A binder for this HMA domain-containing protein from Actinomycetes has to cover greasy and charged groups at once. The site is largely helical, with leucine, valine and tryptophan side chains lying among acidic and basic ones. Burying the nonpolar surface is favorable, but any charge shut away from water needs a partner.

The target sequence is: MGQIVTVQVEGMDCAACGRRLQKVLGRLDGVGAVEADHATGAVRVRFDAGRVDAEALAQLAAEWVEQAGFTVTGTDIGGKEVRS

The starting design is a helical minibinder of 65 residues: GPSAAEVIAWGQRVLIENLARLRAGGRSPRAERIVREAKPIMRRLLEDDDASPAEVLREIERVPA

Predicted complex (target, then binder):
Amino acid sequence: MGQIVTVQVEGMDCAACGRRLQKVLGRLDGVGAVEADHATGAVRVRFDAGRVDAEALAQLAAEWVEQAGFTVTGTDIGGKEVRS
Amino acid sequence: GPSAAEVIAWGQRVLIENLARLRAGGRSPRAERIVREAKPIMRRLLEDDDASPAEVLREIERVPA
Repeated sequence: MGQIVTVQVEGMDCAACGRRLQKVLGRLDGVGAVEADHATGAVRVRFDAGRVDAEALAQLAAEWVEQAGFTVTGTDIGGKEVRS
Repeated sequence: GPSAAEVIAWGQRVLIENLARLRAGGRSPRAERIVREAKPIMRRLLEDDDASPAEVLREIERVPA
């Protein structure tokens, strides 16, 4: 049901920075929960893959992180199983 | 008038479509402009609980022109 995108962020150095990202990303259509950890730089976005494509959401989340003045160093679509 | 959720969903779709165009080819000055100009307008609605959805929609509608 829910899926997670993790955005790795550089420059998110305080709890208030994380809270701002959580607010912005949490209002996006299809997003259920956002956890921003300024100590590790990880921003985890839980979303409804039936409402928004995981790749599209990962790209959108990265755009909002950069708009906020931080640098995205990576994205990962967690919880999605890759079958070879 | 439109609700905040409706304007957010609409603007999100516009951004996703244009980001996909840039990702696919990267030669779309129109898509680049739409993304660059719509993001700060949408951010106001996402960050400010008191922002007017109708006002934000009018601002976004001017971006493609």

Every structure and binding outcome here is a prediction from a modeled interface, not a measurement. Each round mutates the running best, initially the starting design, and is compared with it. All mutations are in the binder.

Round 1. How does L45M+L46F change binding to the target?

Result: It is predicted to erode binding. In helix 2, Met45 keeps the backbone hydrogen bond to target Arg27, and Phe46 meets the same target residues as leucine did: Val24, Arg27, Leu28 and Trp64. The ring may fit there less well, but the contacts do not explain the loss. The starting design stays.

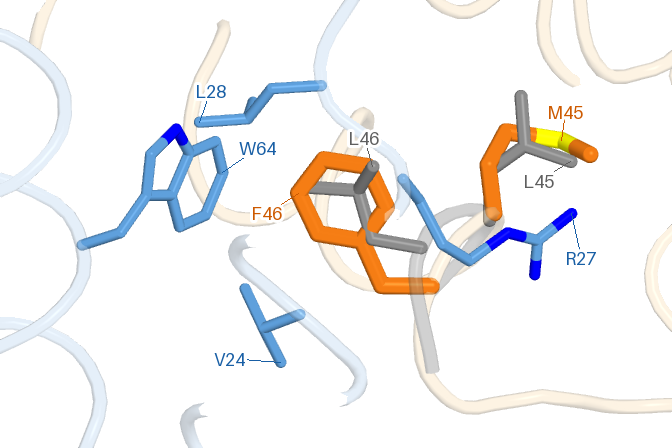
L46F and L45M with target Val24, Arg27, Leu28 and Trp64, showing old side chains in gray, new ones in orange and target residues in blue. The close-ups each come from a single predicted structure, whose polar contacts are dashed; the text follows the consensus of the predictions, so the two can differ.

Round 2. Would you expect A9R+K39R+R43W to destabilize the complex?

Result: No, it is likely stabilized, and this becomes the running best. Binder Arg43 lay near the like charge of target Arg20. Tryptophan gives up a hydrogen bond to the backbone of target Gln67, but removes that repulsion and extends the packing from Trp64 and Gln67 to Val24 and Ala68, plausibly a better match for this mostly nonpolar patch. Binder Arg39 keeps the salt bridge to target Glu63 and adds a hydrogen bond to Gln67, while binder Arg9, like alanine, rests against target Asp29. No single mutation can take the credit.

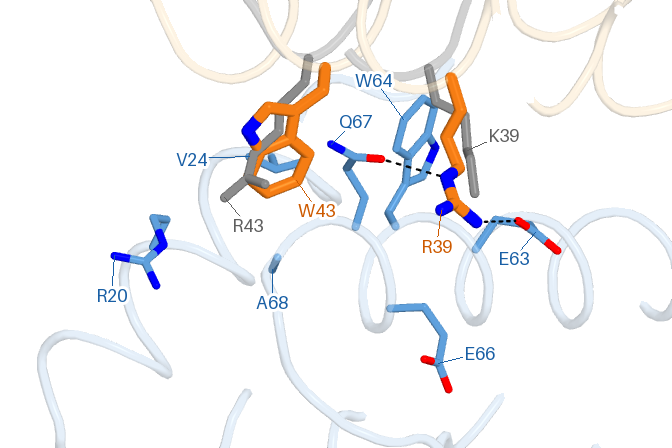
R43W and K39R with target Arg20, Val24, Glu63, Trp64, Gln67 and Ala68.

Round 3. Would P40N+L45A tighten or loosen the grip on the target?

Result: Loosen it greatly, the model predicts. Binder position 40 only grazes target Gln67 either way, and Ala45 keeps the backbone bond to target Arg27. Binder Leu19 loses touch with target Glu63, which seems too little to explain the drop; both mutations might instead disturb how helix 2 sits.

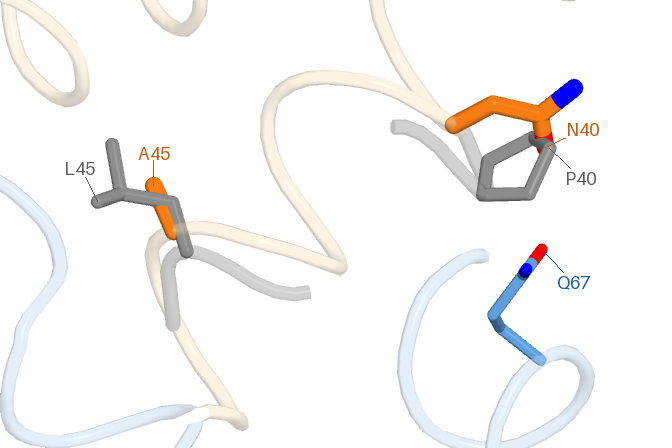
L45A and P40N with target Gln67.

Round 4. How does I8W+L19S change affinity for the target?

Result: It probably lowers it sharply, and the model cannot place the binder reliably. In helix 1, Ile8 lay against target Arg27, and Leu19 against target Gln59, Leu60 and Glu63. Tryptophan may crowd the first spot and serine leave the second bare, but there is no trustworthy structure to check.

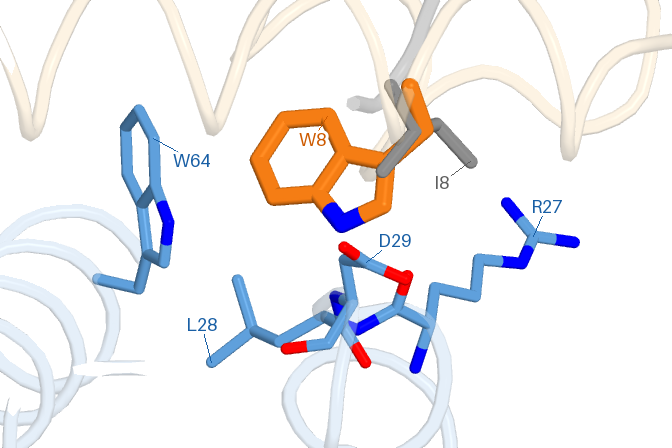
I8W with target Arg27, Leu28, Asp29 and Trp64.

Round 5. Is L15F+L19Y a gain, a loss or neutral for binding?

Result: A predicted loss. Binder Phe15 still meets target Leu60 and Trp64, and Tyr19 keeps leucine's neighbors but loses its backbone hydrogen bond to target Gln59. The salt bridge from binder Arg23 to target Glu55 also goes, as does binder Leu46's packing against target Arg27. The larger rings may nudge helix 1 out of place.

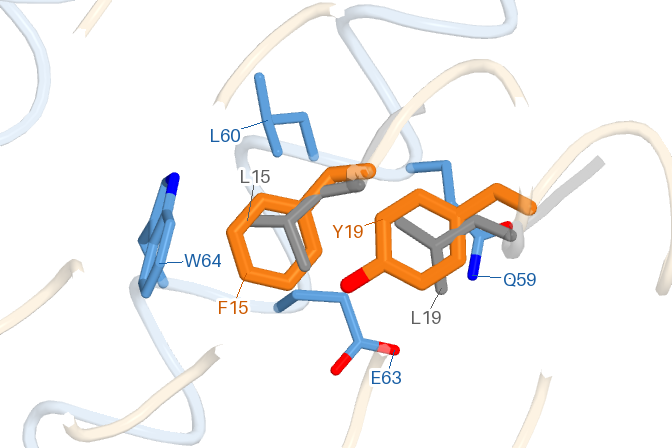
L19Y and L15F with target Gln59, Leu60, Glu63 and Trp64.

Round 6. Briefly, what does R39N+W43H do to binding?

Result: It is expected to erode binding severely. Short, neutral Asn39 hardly reaches the target, losing the Glu63 salt bridge and the Gln67 hydrogen bond. His43, smaller than tryptophan, no longer covers target Ala68. Helix 1 also sheds contacts with target Leu60 and Trp64, suggesting that the two helices depend on each other for their seating.

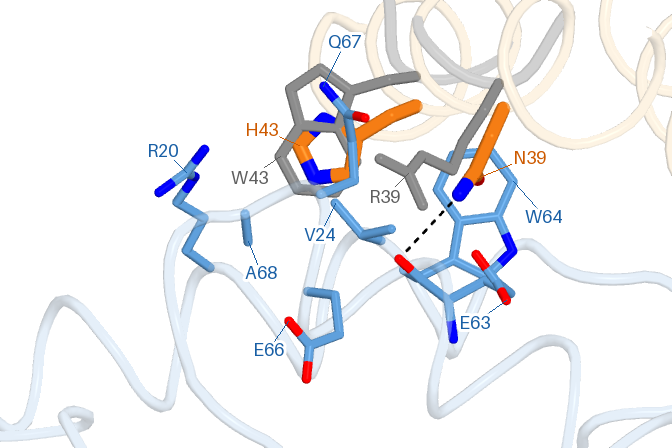
R39N and W43H with target Val24, Glu63, Trp64, Gln67 and Ala68.

Round 7. Should I16L+L46F+E47V destabilize the complex?

Result: Yes, it is likely destabilized. Binder Leu16 still touches target Ala56 and Leu60, and Phe46 keeps its partners. Val47, however, lacks the backbone hydrogen bond that glutamate made to target Lys23, and removes an acid from beside a basic stretch of the target. Binder Leu15 and Leu19 also slip off target Leu60, so the cost may be shared.

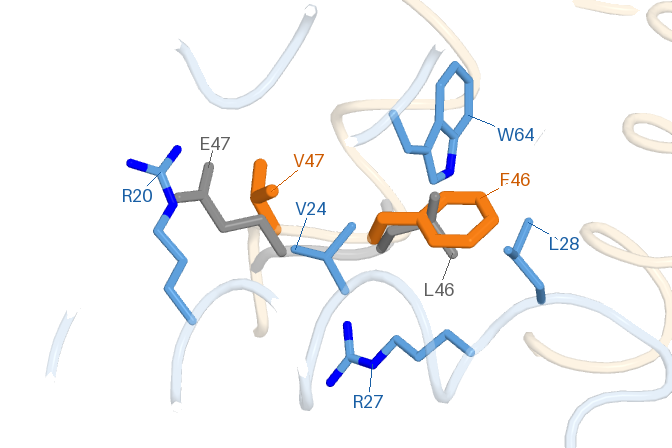
L46F and E47V with target Arg20, Val24, Arg27, Leu28 and Trp64.

Round 8. Does R39F+W43R+V63L tighten or loosen the grip?

Result: It is predicted to loosen it. Binder Phe39 reaches target Leu60 but cannot pair with the charge of Glu63. Binder Arg43 regains the hydrogen bond to the backbone of target Gln67, yet packs only against Trp64, uncovering Val24 and Ala68. Binder position 63, in helix 3, has no lasting contact with the target before or after.

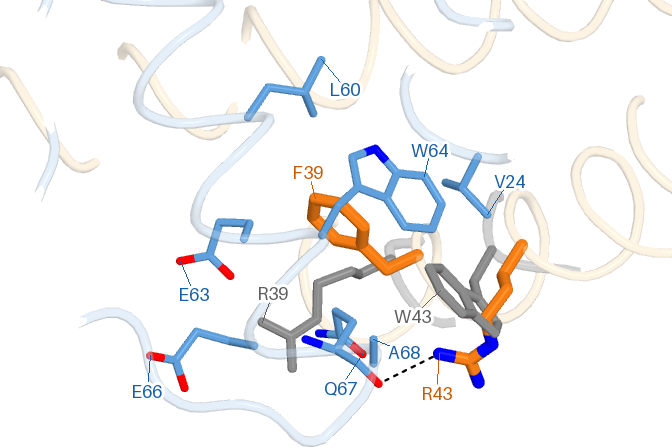
R39F and W43R with target Val24, Leu60, Glu63, Trp64, Gln67 and Ala68.

Round 9. What happens to affinity with A20S+L45Y?

Result: It probably falls. Binder Ser20 only brushes target Gln59, as alanine did, and Tyr45 keeps the backbone bond to target Arg27. Elsewhere the interface shifts: binder Trp43 gains target Leu21, while binder Ile8 loses Arg27 and Leu46 loses Leu28. These mixed changes offer no clear cause.

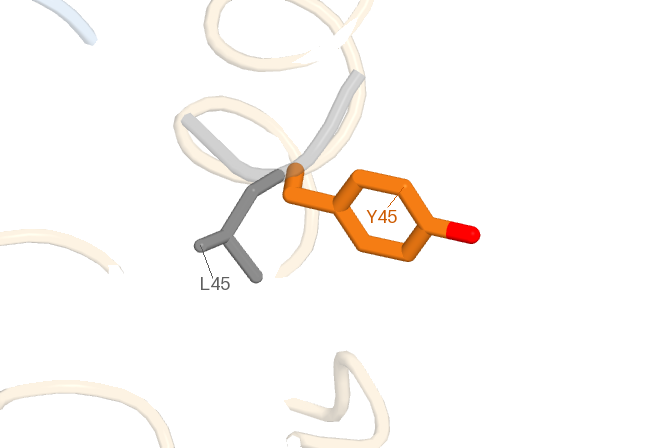
L45Y, with no target residue close enough to be drawn.

Round 10. Would you label G1S+V14I a gain, a loss or neutral?

Result: A predicted gain, carried forward as the running best. Neither the binder's first residue nor position 14 in helix 1 holds a steady contact with the target, and binder Leu46 even loses its packing against target Arg27. The contacts do not account for the gain; an indirect effect on the binder's fold is possible.

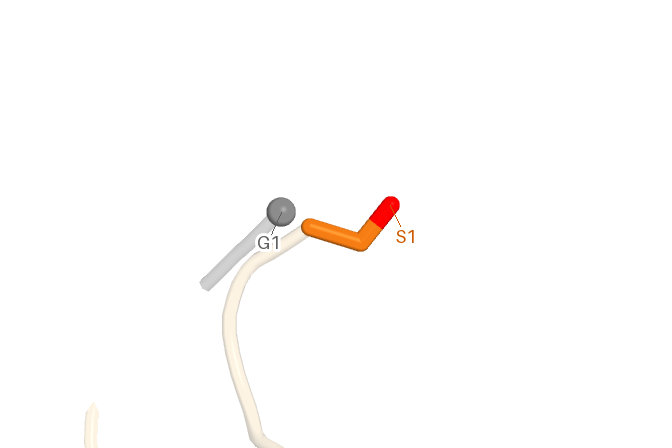
G1S, with no target residue near enough to appear.

Round 11. In short, how does L19F+V35R+E47G alter binding?

Result: It is predicted to erode binding badly, leaving no dependable bound structure. Binder Leu19 fitted against target Gln59, Leu60 and Glu63, while Val35 only skimmed Glu63. Binder Glu47 made a salt bridge with target Arg20 and a backbone bond to Lys23. Glycine cannot form that bridge and tends to weaken helices, though either bulkier replacement could also be responsible.

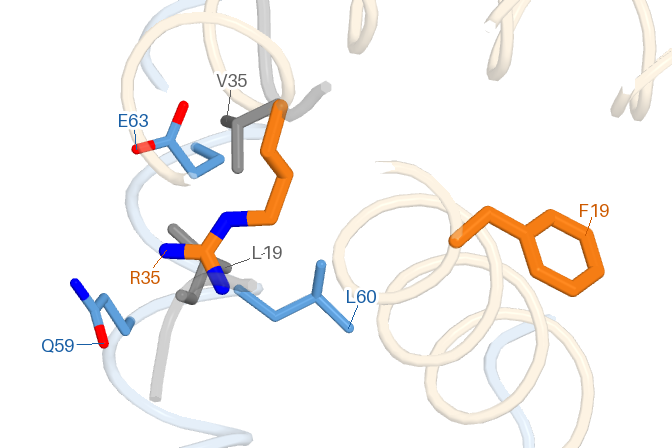
L19F and V35R, laid onto the earlier design's pose, with target Gln59, Leu60 and Glu63.

Round 12. Would you expect R9A+R39M to destabilize the complex?

Result: Yes, that is likely. Binder Ala9 still touches target Asp29. Met39 is long enough to keep arginine's packing against target Glu63, Trp64 and Gln67, and gains a backbone hydrogen bond with Trp64, but the salt bridge and the Gln67 hydrogen bond vanish. This suggests that charge matters at position 39, although R9A may contribute.

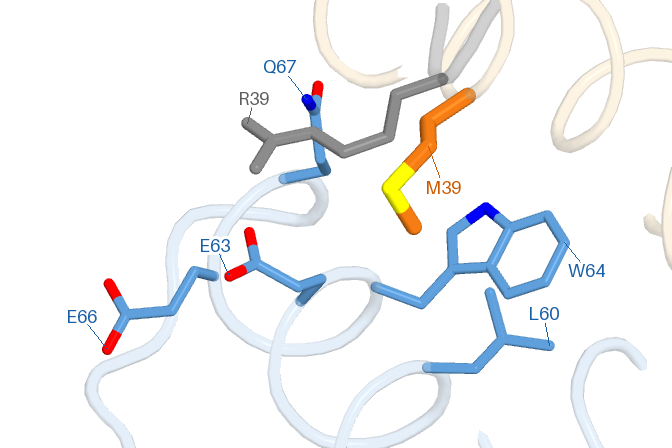
R39M with target Glu63, Trp64 and Gln67.

Round 13. Will R23N+R39H tighten or loosen the grip?

Result: Loosen it markedly, by prediction. Binder Asn23 keeps a hydrogen bond to target Gln59 but loses the salt bridge to Glu55. Binder His39, usually uncharged, hydrogen-bonds to target Trp64 but forms no bridge to Glu63. Two target acids lose their partners together, a plausible reason for so large a drop.

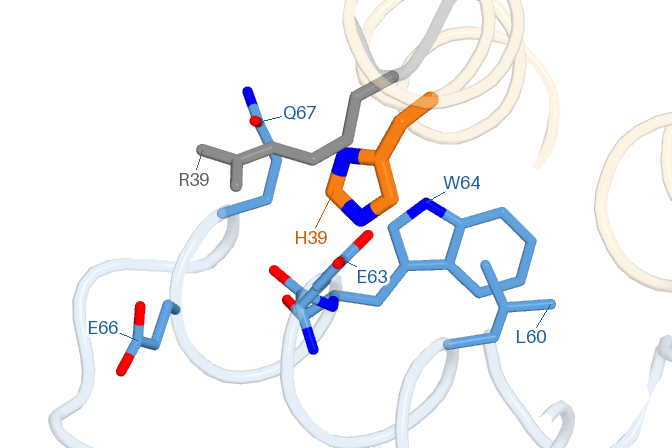
R39H with target Glu63, Trp64 and Gln67.

Round 14. How does R39F+W43M affect affinity?

Result: It probably lowers it a great deal. Binder Phe39 again trades polar bonds to target Glu63 and Gln67 for contact with Leu60. Binder Met43 touches target Val24, Trp64 and Gln67 but misses Ala68. A flexible nonpolar chain may be a poor substitute for tryptophan's broad, rigid ring.

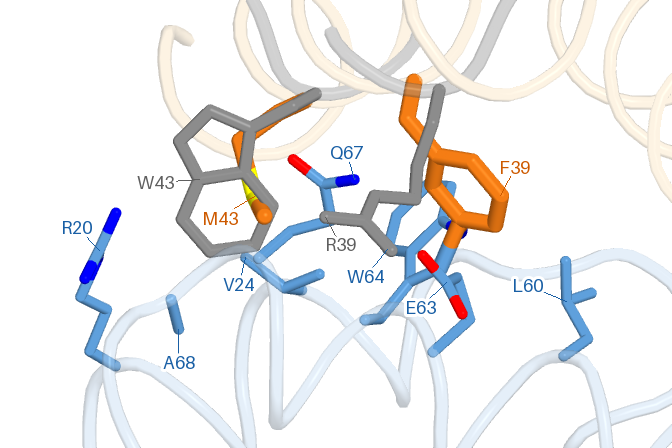
R39F and W43M with target Val24, Leu60, Glu63, Trp64, Gln67 and Ala68.

Round 15. Gain, loss or neutral: which describes L19R+R39H+M42L?

Result: A large predicted loss. Binder Arg19 takes over the salt bridge to target Glu63 that His39 gives up, but abandons leucine's contact with target Leu60. Binder Leu42 meets target Trp64 as methionine did, and binder Arg23 loses its bridge to Glu55. Pairing Glu63 from a new position apparently cannot offset these changes.

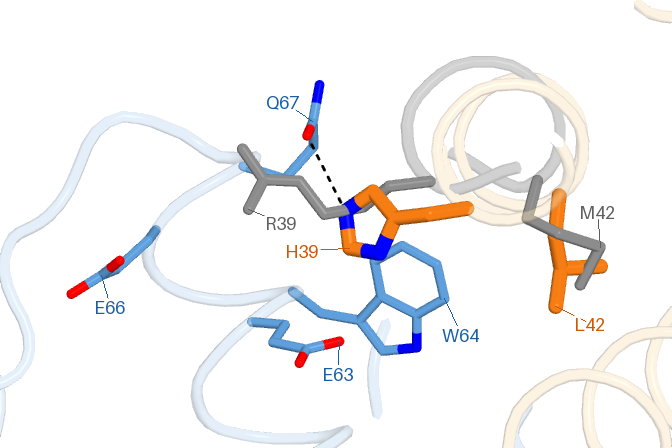
R39H and M42L with target Glu63, Trp64 and Gln67.

Round 16. What does R39F+W43R do to binding?

Result: It is predicted to erode binding, as it did alongside V63L in round 8. The Glu63 salt bridge and the cover over target Val24 and Ala68 are again lost. The drop is milder than in round 14, which differs only in having methionine at binder position 43. Arginine's hydrogen bond to the backbone of target Gln67 may be partial compensation.

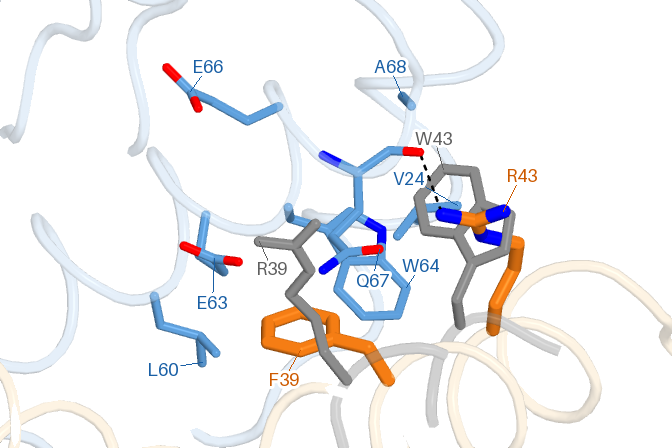
R39F and W43R beside target Val24, Leu60, Glu63, Trp64, Gln67 and Ala68.

Round 17. Is R23H+P40L+W43Y likely to destabilize the complex?

Result: Yes, severely so in the model. Binder His23 loses its bonds to target Glu55 and Gln59, and Leu40 makes no steady contact. Binder Tyr43 keeps target Trp64 and Gln67 but misses Val24 and Ala68, so a single aromatic ring seems too small to span the patch. Binder Leu15 and Arg39 also come away from Trp64.

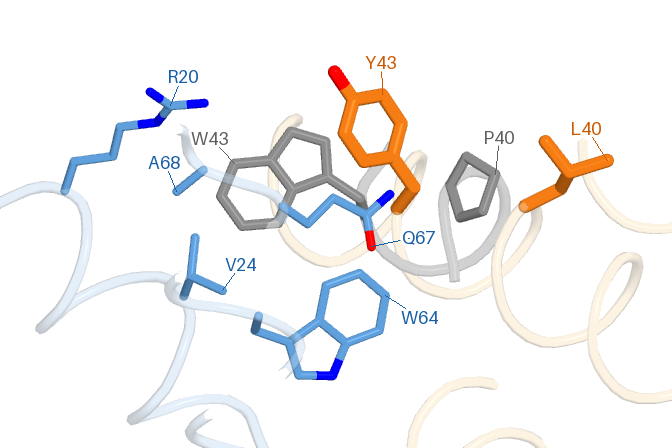
W43Y and P40L with target Val24, Trp64, Gln67 and Ala68.

Round 18. Would R39K+P64V tighten or loosen the grip?

Result: Tighten it, the model predicts, making this the running best. Binder Lys39 drops the contacts with target Gln67 but keeps the Glu63 salt bridge and the packing against Trp64, so the Gln67 hydrogen bond looks dispensable. Binder position 64, in helix 3, has no steady target contact either way. The contacts do not explain the gain, and either mutation could supply it.

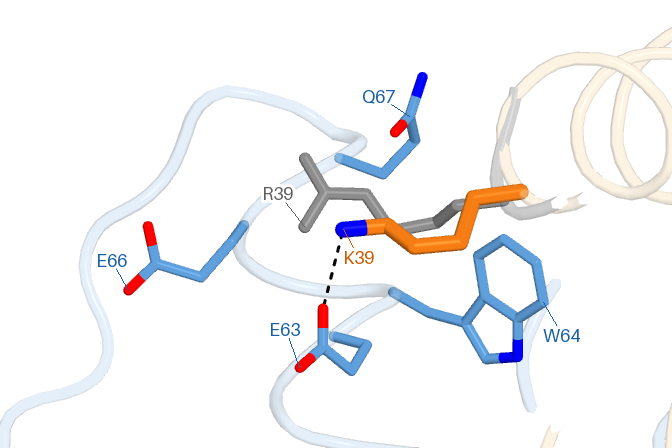
R39K with target Glu63, Trp64 and Gln67.

Round 19. How does I16F+K39R+E47K change affinity?

Result: It probably lowers it. Binder Phe16 adds target Val52 and Leu57 to its contacts with Ala56 and Leu60, and Arg39 keeps the Glu63 bridge. Binder Lys47, however, loses the salt bridge to target Arg20 and the backbone bond to Lys23. Reversing a charge beside these basic residues plausibly outweighs the extra packing, though the mutations are not separated.

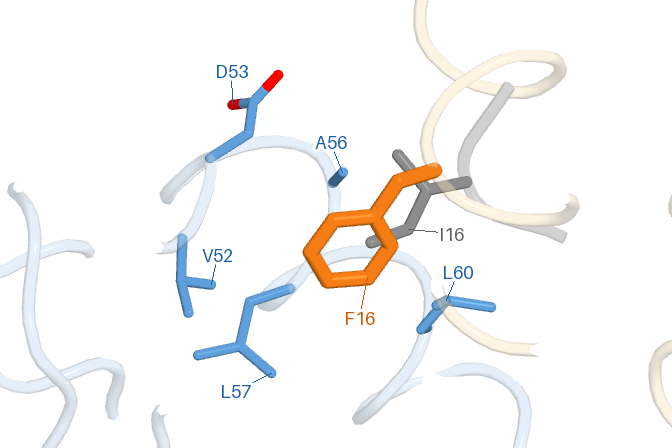
I16F with target Val52, Ala56, Leu57 and Leu60.

The overall best is the design from round 18, which carries G1S+A9R+V14I+R43W+P64V, with position 39 back at its original lysine. It is predicted to bind far better than the start, through a confidently modeled interface.

Its sequence is: SPSAAEVIRWGQRILIENLARLRAGGRSPRAERIVREAKPIMWRLLEDDDASPAEVLREIERVVA

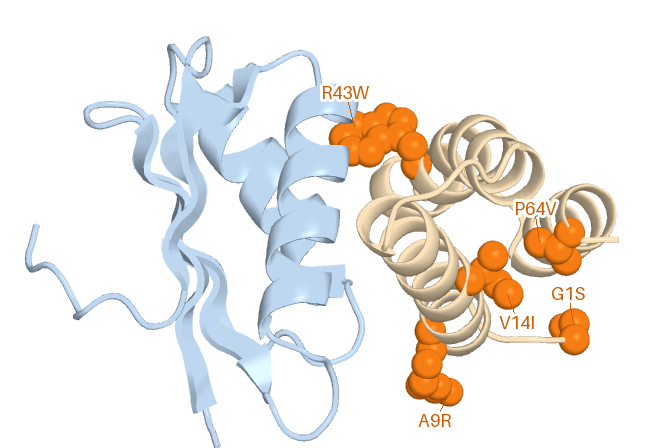
The whole final complex, with the target in pale blue, the binder in pale orange and side chains that differ from the start as orange spheres.

For this target, the predictions favor a nonpolar center with matched charges around it. Aliphatic side chains at binder positions 15, 16 and 19 cover target Leu60, while binder Leu15, Met42 and Leu46 gather around target Trp64. Tryptophan is favored at binder position 43, where it spans target Val24, Trp64, Gln67 and Ala68. At one edge, binder Ile8 and the backbone at 45 and 46 meet target Arg27, and binder Gln12 hydrogen-bonds to the backbone of Asp29.

Around that center, the favored pattern is lysine or arginine at binder position 39 for target Glu63, arginine at 23 near target Glu55 and Gln59, and the acids Glu47 and Asp49 facing target Arg20 and Lys23. The predictions advise against aromatic rings at binder positions 8, 15, 16, 19 and 46, against replacing Leu45 or Trp43, and against removing the charge at 23, 39 or 47. Because every round combines mutations, these preferences are inferences from recurring or shared outcomes rather than isolated effects.